Client: The target is a DUF4260 family protein from Streptomyces: MRRRTAWTYRTPWGRTLSATAGLAALYAGVRLGGPRDRLLWTCAVLPDVALLYGAASAPTFDPLPRYAVRPYNVLHSPGVPLVLLGAARAVRSRRPAVAACGWLAHIAVDRAWGYGPRAADGSRL

The starting nanobody, numbered sequentially like the target, is: QVQLQESGGGLVQPGGSLRLSCAASGLTSFLYAMSWYRQAPGKERELVATTFSVGDGTQYADSVKGRFTISRDNAKNTVSLQMNSLKPEDTAVYYCNLKELFGGHLSAYWGQGTQVTVSS

A model of the two together, with the target as the first chain:
Amino acid sequence: MRRRTAWTYRTPWGRTLSATAGLAALYAGVRLGGPRDRLLWTCAVLPDVALLYGAASAPTFDPLPRYAVRPYNVLHSPGVPLVLLGAARAVRSRRPAVAACGWLAHIAVDRAWGYGPRAADGSRL
Amino acid sequence: QVQLQESGGGLVQPGGSLRLSCAASGLTSFLYAMSWYRQAPGKERELVATTFSVGDGTQYADSVKGRFTISRDNAKNTVSLQMNSLKPEDTAVYYCNLKELFGGHLSAYWGQGTQVTVSS
């Protein structure tokens, strides 16, 4: 398991770029759907709501329980929302682009706060 | 700093009822879970019931389903556990627990515990 993106949440410069990316994603989402768009803000918070419901019985997230590692990493990695954004732009659909913006903003803000993907044993990378 | 204040424990006869309350202050996140745990002498602490700050989700231990009800007062950040049809095996110290989620980090807080004794 490699930490090739660790600079985005472990270095001051990387965290600054992540914060900037988060603000840019929110700005793009607001431009596409408006500042009160439910889909935007739902996708911005939903990855952590899912984590809370799925793993709140765990005594700690340091380490994260093993059953939660893959769902957490999928929801907190930019791959799926970037594909969603690209597909939405290719077919000129606003709604999936708004969802992707919210989701990407969540991930970028996490990185700005120093949170990244988890190892298979649940420990931080 | 989150602080939890528990109340409502006591002594009750089998078949009786008690209502526990736990009030939270100092929360910094809107994403949290509030739970009741219990620990009987010589046994491990076990989860009894959980409610969540968002949604209507609740979770119960099998041993208390149908007898205990967890409820949340959003205005006061207070959780209550209504315990009906109490049995001697429900005797334990009951602890309020709050887990606050922020940025993938879970912060856990515990109350001091309240004794519940079910005795004939």

Consultant: All structures and binding effects here come from computation, not measurement.

Client: The first candidate is D56S+K99N. Asp56 in CDR2 grazes target Tyr53, while Lys99 in CDR3 rests on target Ala56 and hydrogen-bonds to its backbone. What happens?

Consultant: Predicted affinity is higher, making this the running best. Asn99 keeps the bond, and Ser56 still grazes Tyr53. Binder Leu31, Phe102 and Leu106 gain target Leu52, Tyr115 and Ala56 respectively, though Leu106 leaves Thr60. That repacking may explain the gain.

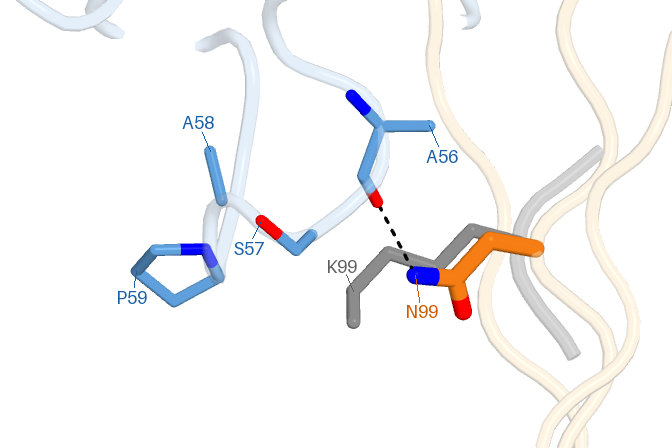
K99N beside target Ala56 and Ser57, with the old side chain gray, the new one orange and target residues blue. Only one of the repeated predictions is pictured each time, with dashes for its possible hydrogen bonds; the text follows the consensus of the predictions, so the two can differ.

Client: Next is F30L+G55L+L106E. Phe30 in CDR1 contacts target Val45, Gly55 brushes Tyr53, and Leu106 lies against Ala56 and Phe61.

Consultant: Predicted affinity is lower. The nanobody shifts, and although Leu55 packs against target Tyr53, neither Leu30 nor Glu106 holds a steady contact. A charge probably suits the nonpolar Ala56 and Phe61 patch poorly.

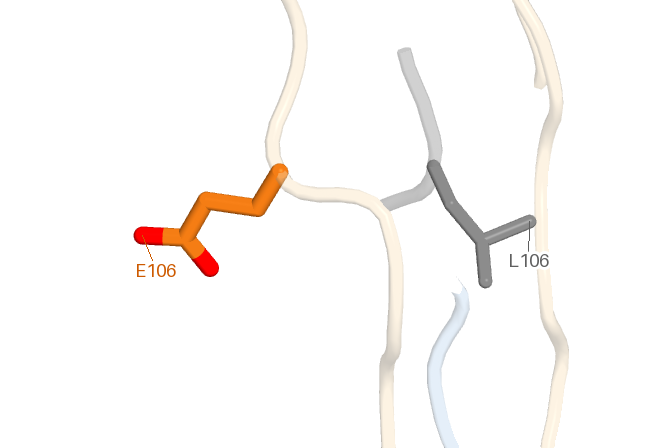
L106E, with the old binder overlaid on the new pose and no target residue near enough to draw.

Client: What about G57R+L106T? Gly57's backbone hydrogen-bonds to target Tyr53, and Leu106 covers that patch.

Consultant: Predicted affinity is much lower, with no reliable binding arrangement. Arginine might disturb a backbone shape that glycine allows, or threonine might cover too little.

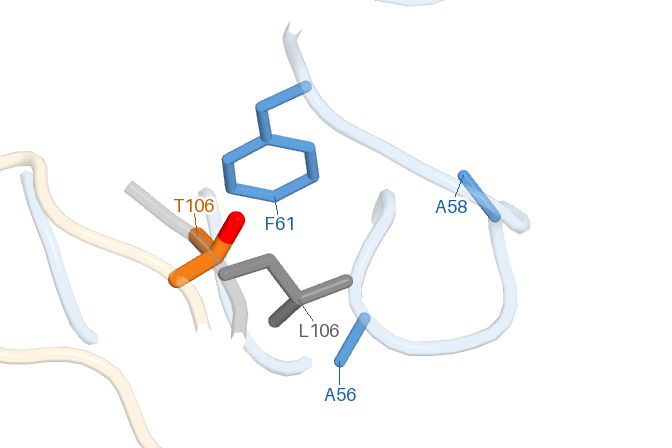
L106T overlaid on the earlier pose, near target Ala56, Ala58 and Phe61.

Client: And Y32Q+F52L+L106F? Tyr32 skims target Leu52, Phe52 sits on target Leu52 and Tyr53, and Leu106 meets Ala56 and Phe61.

Consultant: This gives far lower predicted affinity and no dependable pose. Both packing positions stay hydrophobic, so shape may matter, but the changes cannot be separated.

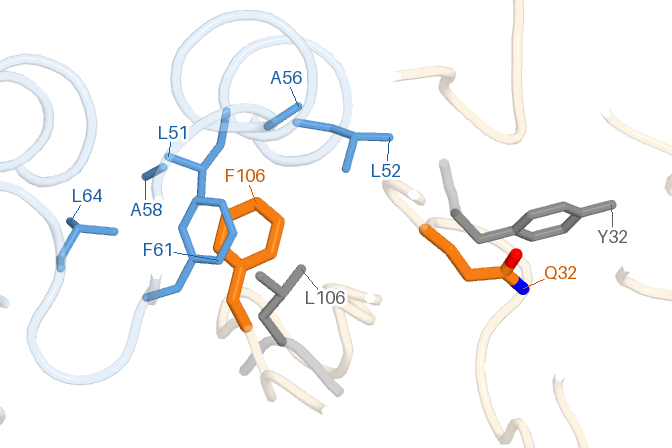
L106F and Y32Q, with target Leu52, Ala56 and Phe61.

Client: F52L+F102Y alters that same Phe52, along with Phe102, which lies against target Trp113 and Tyr115.

Consultant: Predicted affinity is again much lower, and placement is uncertain. Adding a hydroxyl at 102 looks mild, so I suspect the lost ring at 52, without proof.

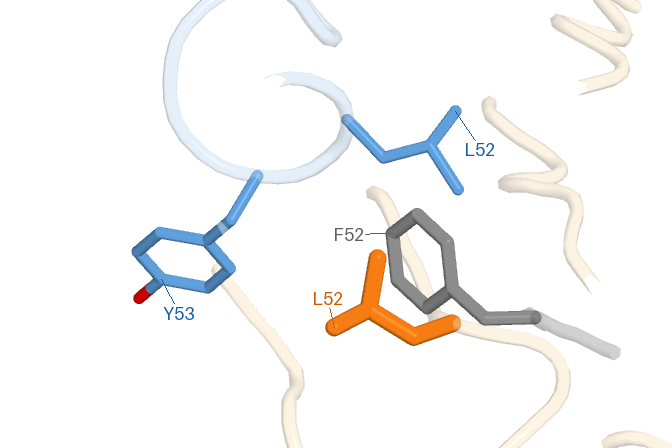
F52L beside target Leu52 and Tyr53.

Client: How does F30V+F102N+G103H fare? Phe30 meets target Val45, Phe102 meets Trp113 and Tyr115, and Gly103 lightly touches Asp48, Leu51, Asp110 and Tyr115.

Consultant: It has far lower predicted affinity. Val30 loses steady contact, Asn102 only brushes target Tyr115, and His103 takes over Trp113 and Tyr115. Binder Gly104 loses its backbone bonds to target Arg118 and Arg124, so histidine apparently cannot make up for the losses.

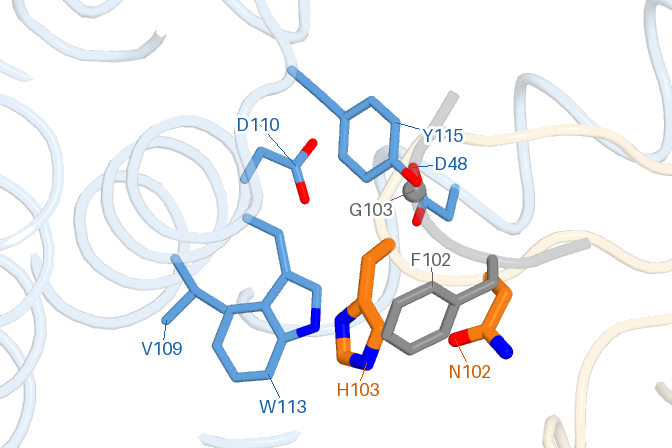
G103H and F102N near target Asp110, Trp113 and Tyr115.

Client: Then Y32R+G104H. Tyr32 skims target Leu52, and Gly104 makes those backbone bonds to the arginines.

Consultant: Predicted affinity is much lower. Arg32 still skims Leu52, and His104 hydrogen-bonds to target Asp48, Tyr72, Asp110 and, through its backbone, Arg124. But binder Phe102 and His105 lose their aromatic packing, which may outweigh the new bonds.

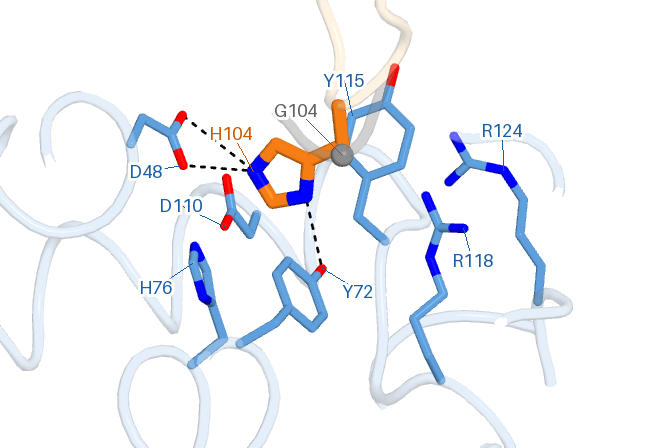
G104H among target Asp48, Tyr72, Asp110 and Arg124.

Client: What of N99K+L101A? Asn99 bonds to target Ala56's backbone, and Leu101 nestles among Asp48, Leu51, Leu52 and Phe61.

Consultant: Lower predicted affinity. The pose moves, and Lys99 adds a bond to target Ala58's backbone, but Ala101 reaches only Asp48 and Leu52. Alanine is probably too small for this largely hydrophobic site.

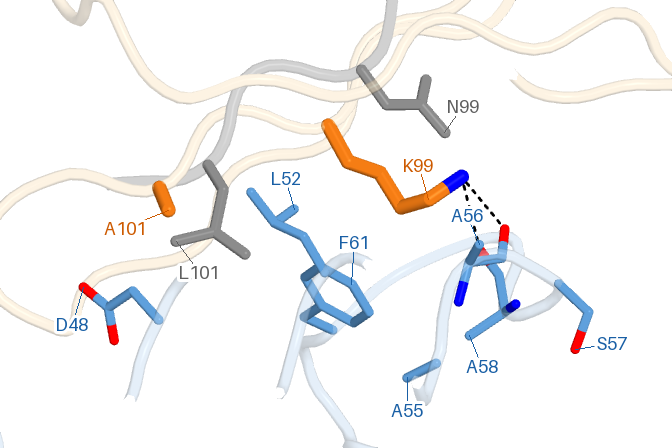
N99K and L101A near target Leu52, Ala56, Ala58 and Phe61.

Client: Consider F102P+G104F, replacing the ring against target Trp113 and Tyr115 and the glycine bonded to Arg118 and Arg124.

Consultant: Predicted affinity is far lower, and no convincing pose emerges. Proline removes the ring and constrains the backbone, while phenylalanine may crowd the loop.

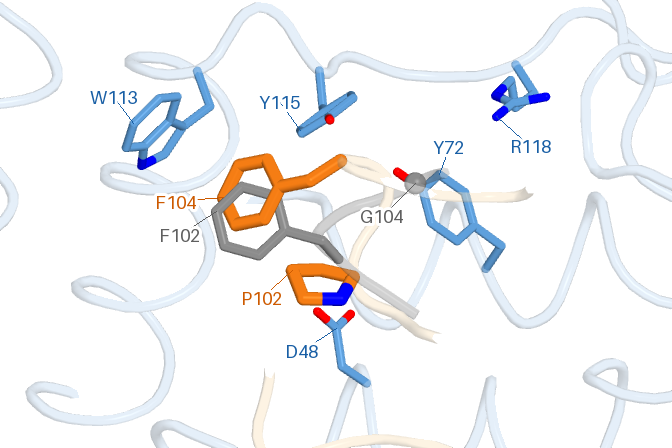
G104F and F102P overlaid on the earlier pose, near target Trp113, Tyr115 and Arg118.

Client: And L101D+G103S? Leu101 fills the site by target Asp48, Leu51, Leu52 and Phe61, with Gly103 grazing its edge.

Consultant: Much lower predicted affinity, without a trustworthy pose. Aspartate would plausibly bury a charge among leucines and repel target Asp48.

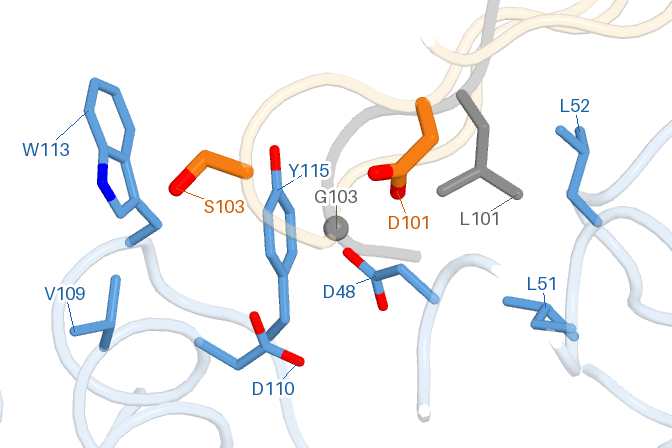
L101D and G103S near target Asp48, Leu51 and Leu52.

Client: Next is N99R+L101V+G104D. Asn99 bonds to target Ala56, Leu101 fills that same site, and Gly104 bonds to Arg118 and Arg124.

Consultant: Predicted affinity is higher, so this becomes the running best. Arg99 keeps the backbone bond and touches target Ser57, while Val101 retains Leu52 and Phe61. Asp104 packs against target Tyr72 and Tyr115 and forms salt bridges with both arginines, and binder His105 gains a bond to Arg124. Charge pairing is the likeliest reason, though no candidate isolates it.

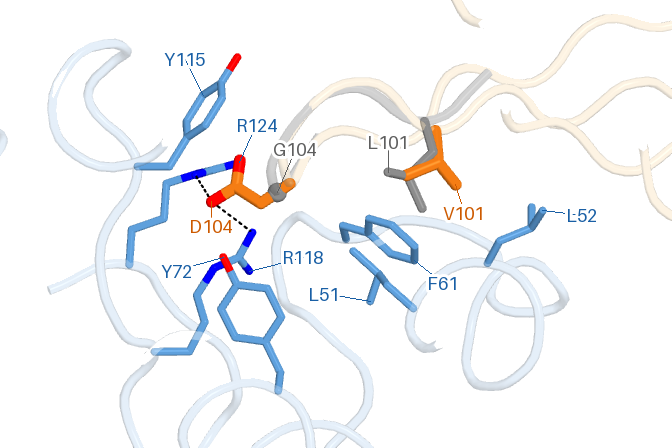
G104D and L101V with target Leu52, Phe61, Arg118 and Arg124.

Client: What about H105F+S107A? His105 rests on target Tyr115 and bonds to Arg124, while Ser107 has no steady contact.

Consultant: Predicted affinity is lower. Ala107 stays unengaged, and Phe105 merely brushes its target neighbours. Its ring cannot supply histidine's hydrogen bond, which probably matters.

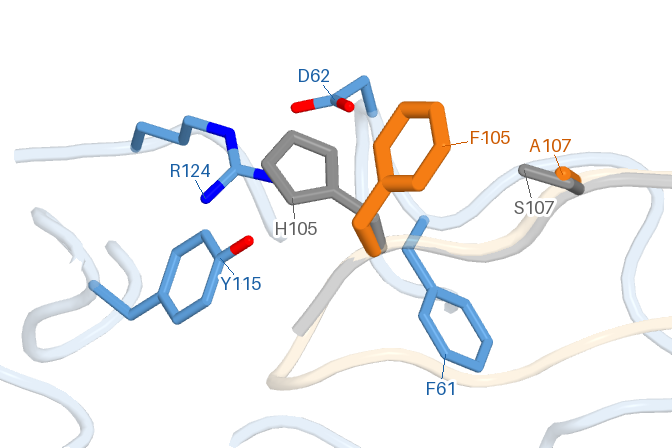
H105F and S107A, with target Asp62, Tyr115 and Arg124.

Client: Now R99T+D104S+L106M. Arg99 contacts target Ala56 and Ser57, Asp104 pairs with the arginines, and Leu106 covers Ala56, Thr60 and Phe61.

Consultant: This has lower predicted affinity. The pose shifts, with Thr99 keeping the backbone bond and Met106 meeting target Leu51, Ala55 and Phe61. Ser104 hydrogen-bonds to target Asp48, His76, His106 and Asp110, apparently a poor exchange for the salt bridges.

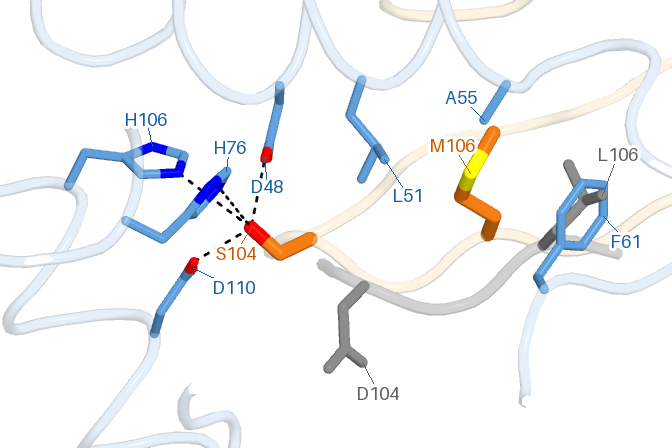
D104S and L106M near target Asp48, Phe61, His76 and Asp110.

Client: And S53I+L106I? Ser53 grazes target Leu52, and Leu106 lies on Ala56, Thr60 and Phe61.

Consultant: Predicted affinity is far lower, with no credible placement. Isoleucine branches close to the backbone and might fit badly at either position, but there are no reliable contacts to check.

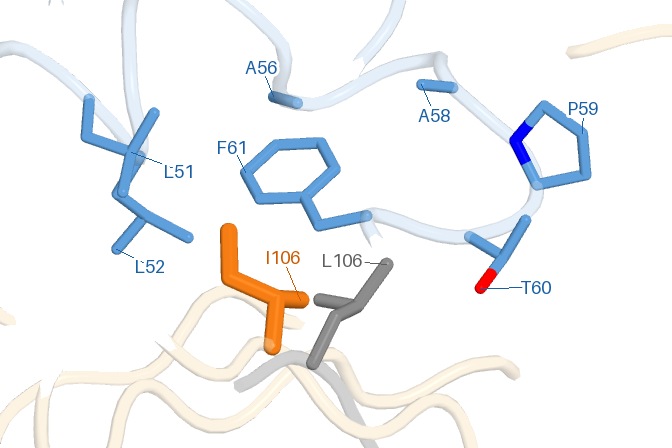
L106I beside target Ala56, Thr60 and Phe61.

Client: How about S56F+V101M+G103W? Ser56 brushes target Tyr53, Val101 meets Leu52 and Phe61, and Gly103 skims Asp48, Leu51 and Tyr115.

Consultant: Predicted affinity is lower. Phe56 still only brushes Tyr53, Met101 adds target Asp48 and Leu51, and Trp103 packs against Val109, Trp113 and Tyr115. Binder Phe30 loses target Val45 and Leu106 loses Ala56, so the bulk may displace existing packing.

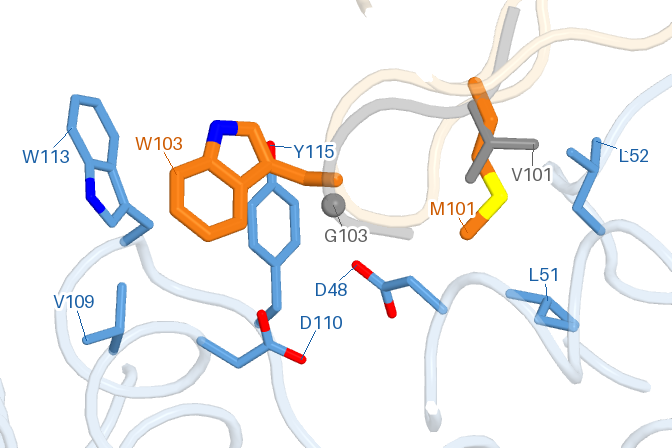
V101M and G103W near target Leu51, Val109, Trp113 and Tyr115.

Client: Then F52I+G55L+R99S. Phe52 sits on target Leu52 and Tyr53, Gly55 grazes Tyr53, and Arg99 contacts Ala56 and Ser57.

Consultant: Much lower predicted affinity, and the pose is unresolved. Every candidate lacking binder Phe52 behaves this way, suggesting its ring matters, though other changes always accompany its loss.

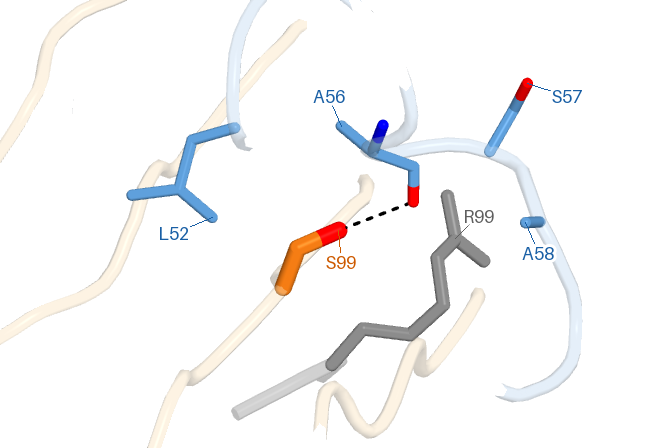
R99S near target Ala56, Ser57 and Ala58.

Client: Which design is best overall?

Consultant: The one carrying D56S+K99R+L101V+G104D relative to the start, with far higher predicted affinity and a confidently modelled interface: QVQLQESGGGLVQPGGSLRLSCAASGLTSFLYAMSWYRQAPGKERELVATTFSVGSGTQYADSVKGRFTISRDNAKNTVSLQMNSLKPEDTAVYYCNLREVFGDHLSAYWGQGTQVTVSS

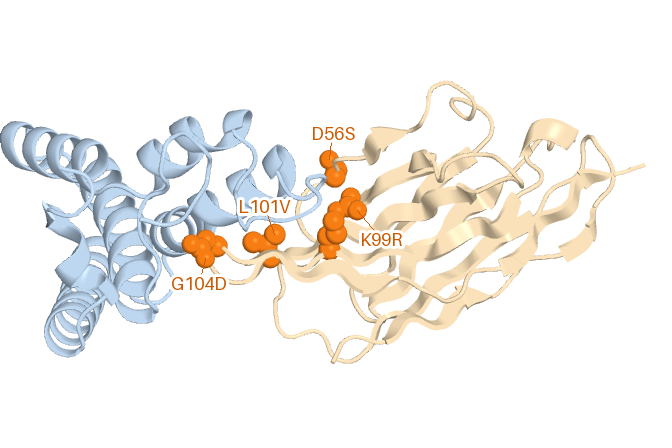
The final complex, with the target pale blue, the binder pale orange and the changed side chains as orange spheres.

Client: So what does this target want from a binder?

Consultant: The predictions favor well-fitted hydrophobic packing beside a charge pair, though these preferences are inferred from combined changes. Along the target's Val45 to Tyr53 stretch, they favor binder Phe30 on Val45, Leu31 on Asp48 and Leu52, and Phe52 on Leu52 and Tyr53, with the backbones of Val54 and Gly57 bonding to Tyr53.

In CDR3, position 99 suits a hydrogen-bond donor for target Ala56's backbone, such as arginine or asparagine. Position 101 suits valine or leucine against target Leu52 and Phe61, 102 phenylalanine against Trp113, and 103 glycine. Aspartate at 104 complements target Arg118 and Arg124, histidine at 105 bonds to Arg124, and leucine at 106 covers Ala56, Thr60 and Phe61.

The predictions argue against removing the phenylalanines, putting acids at 101 or 106, and adding rings at 103 or 104. Extra contacts seem of little value when they displace the existing ones.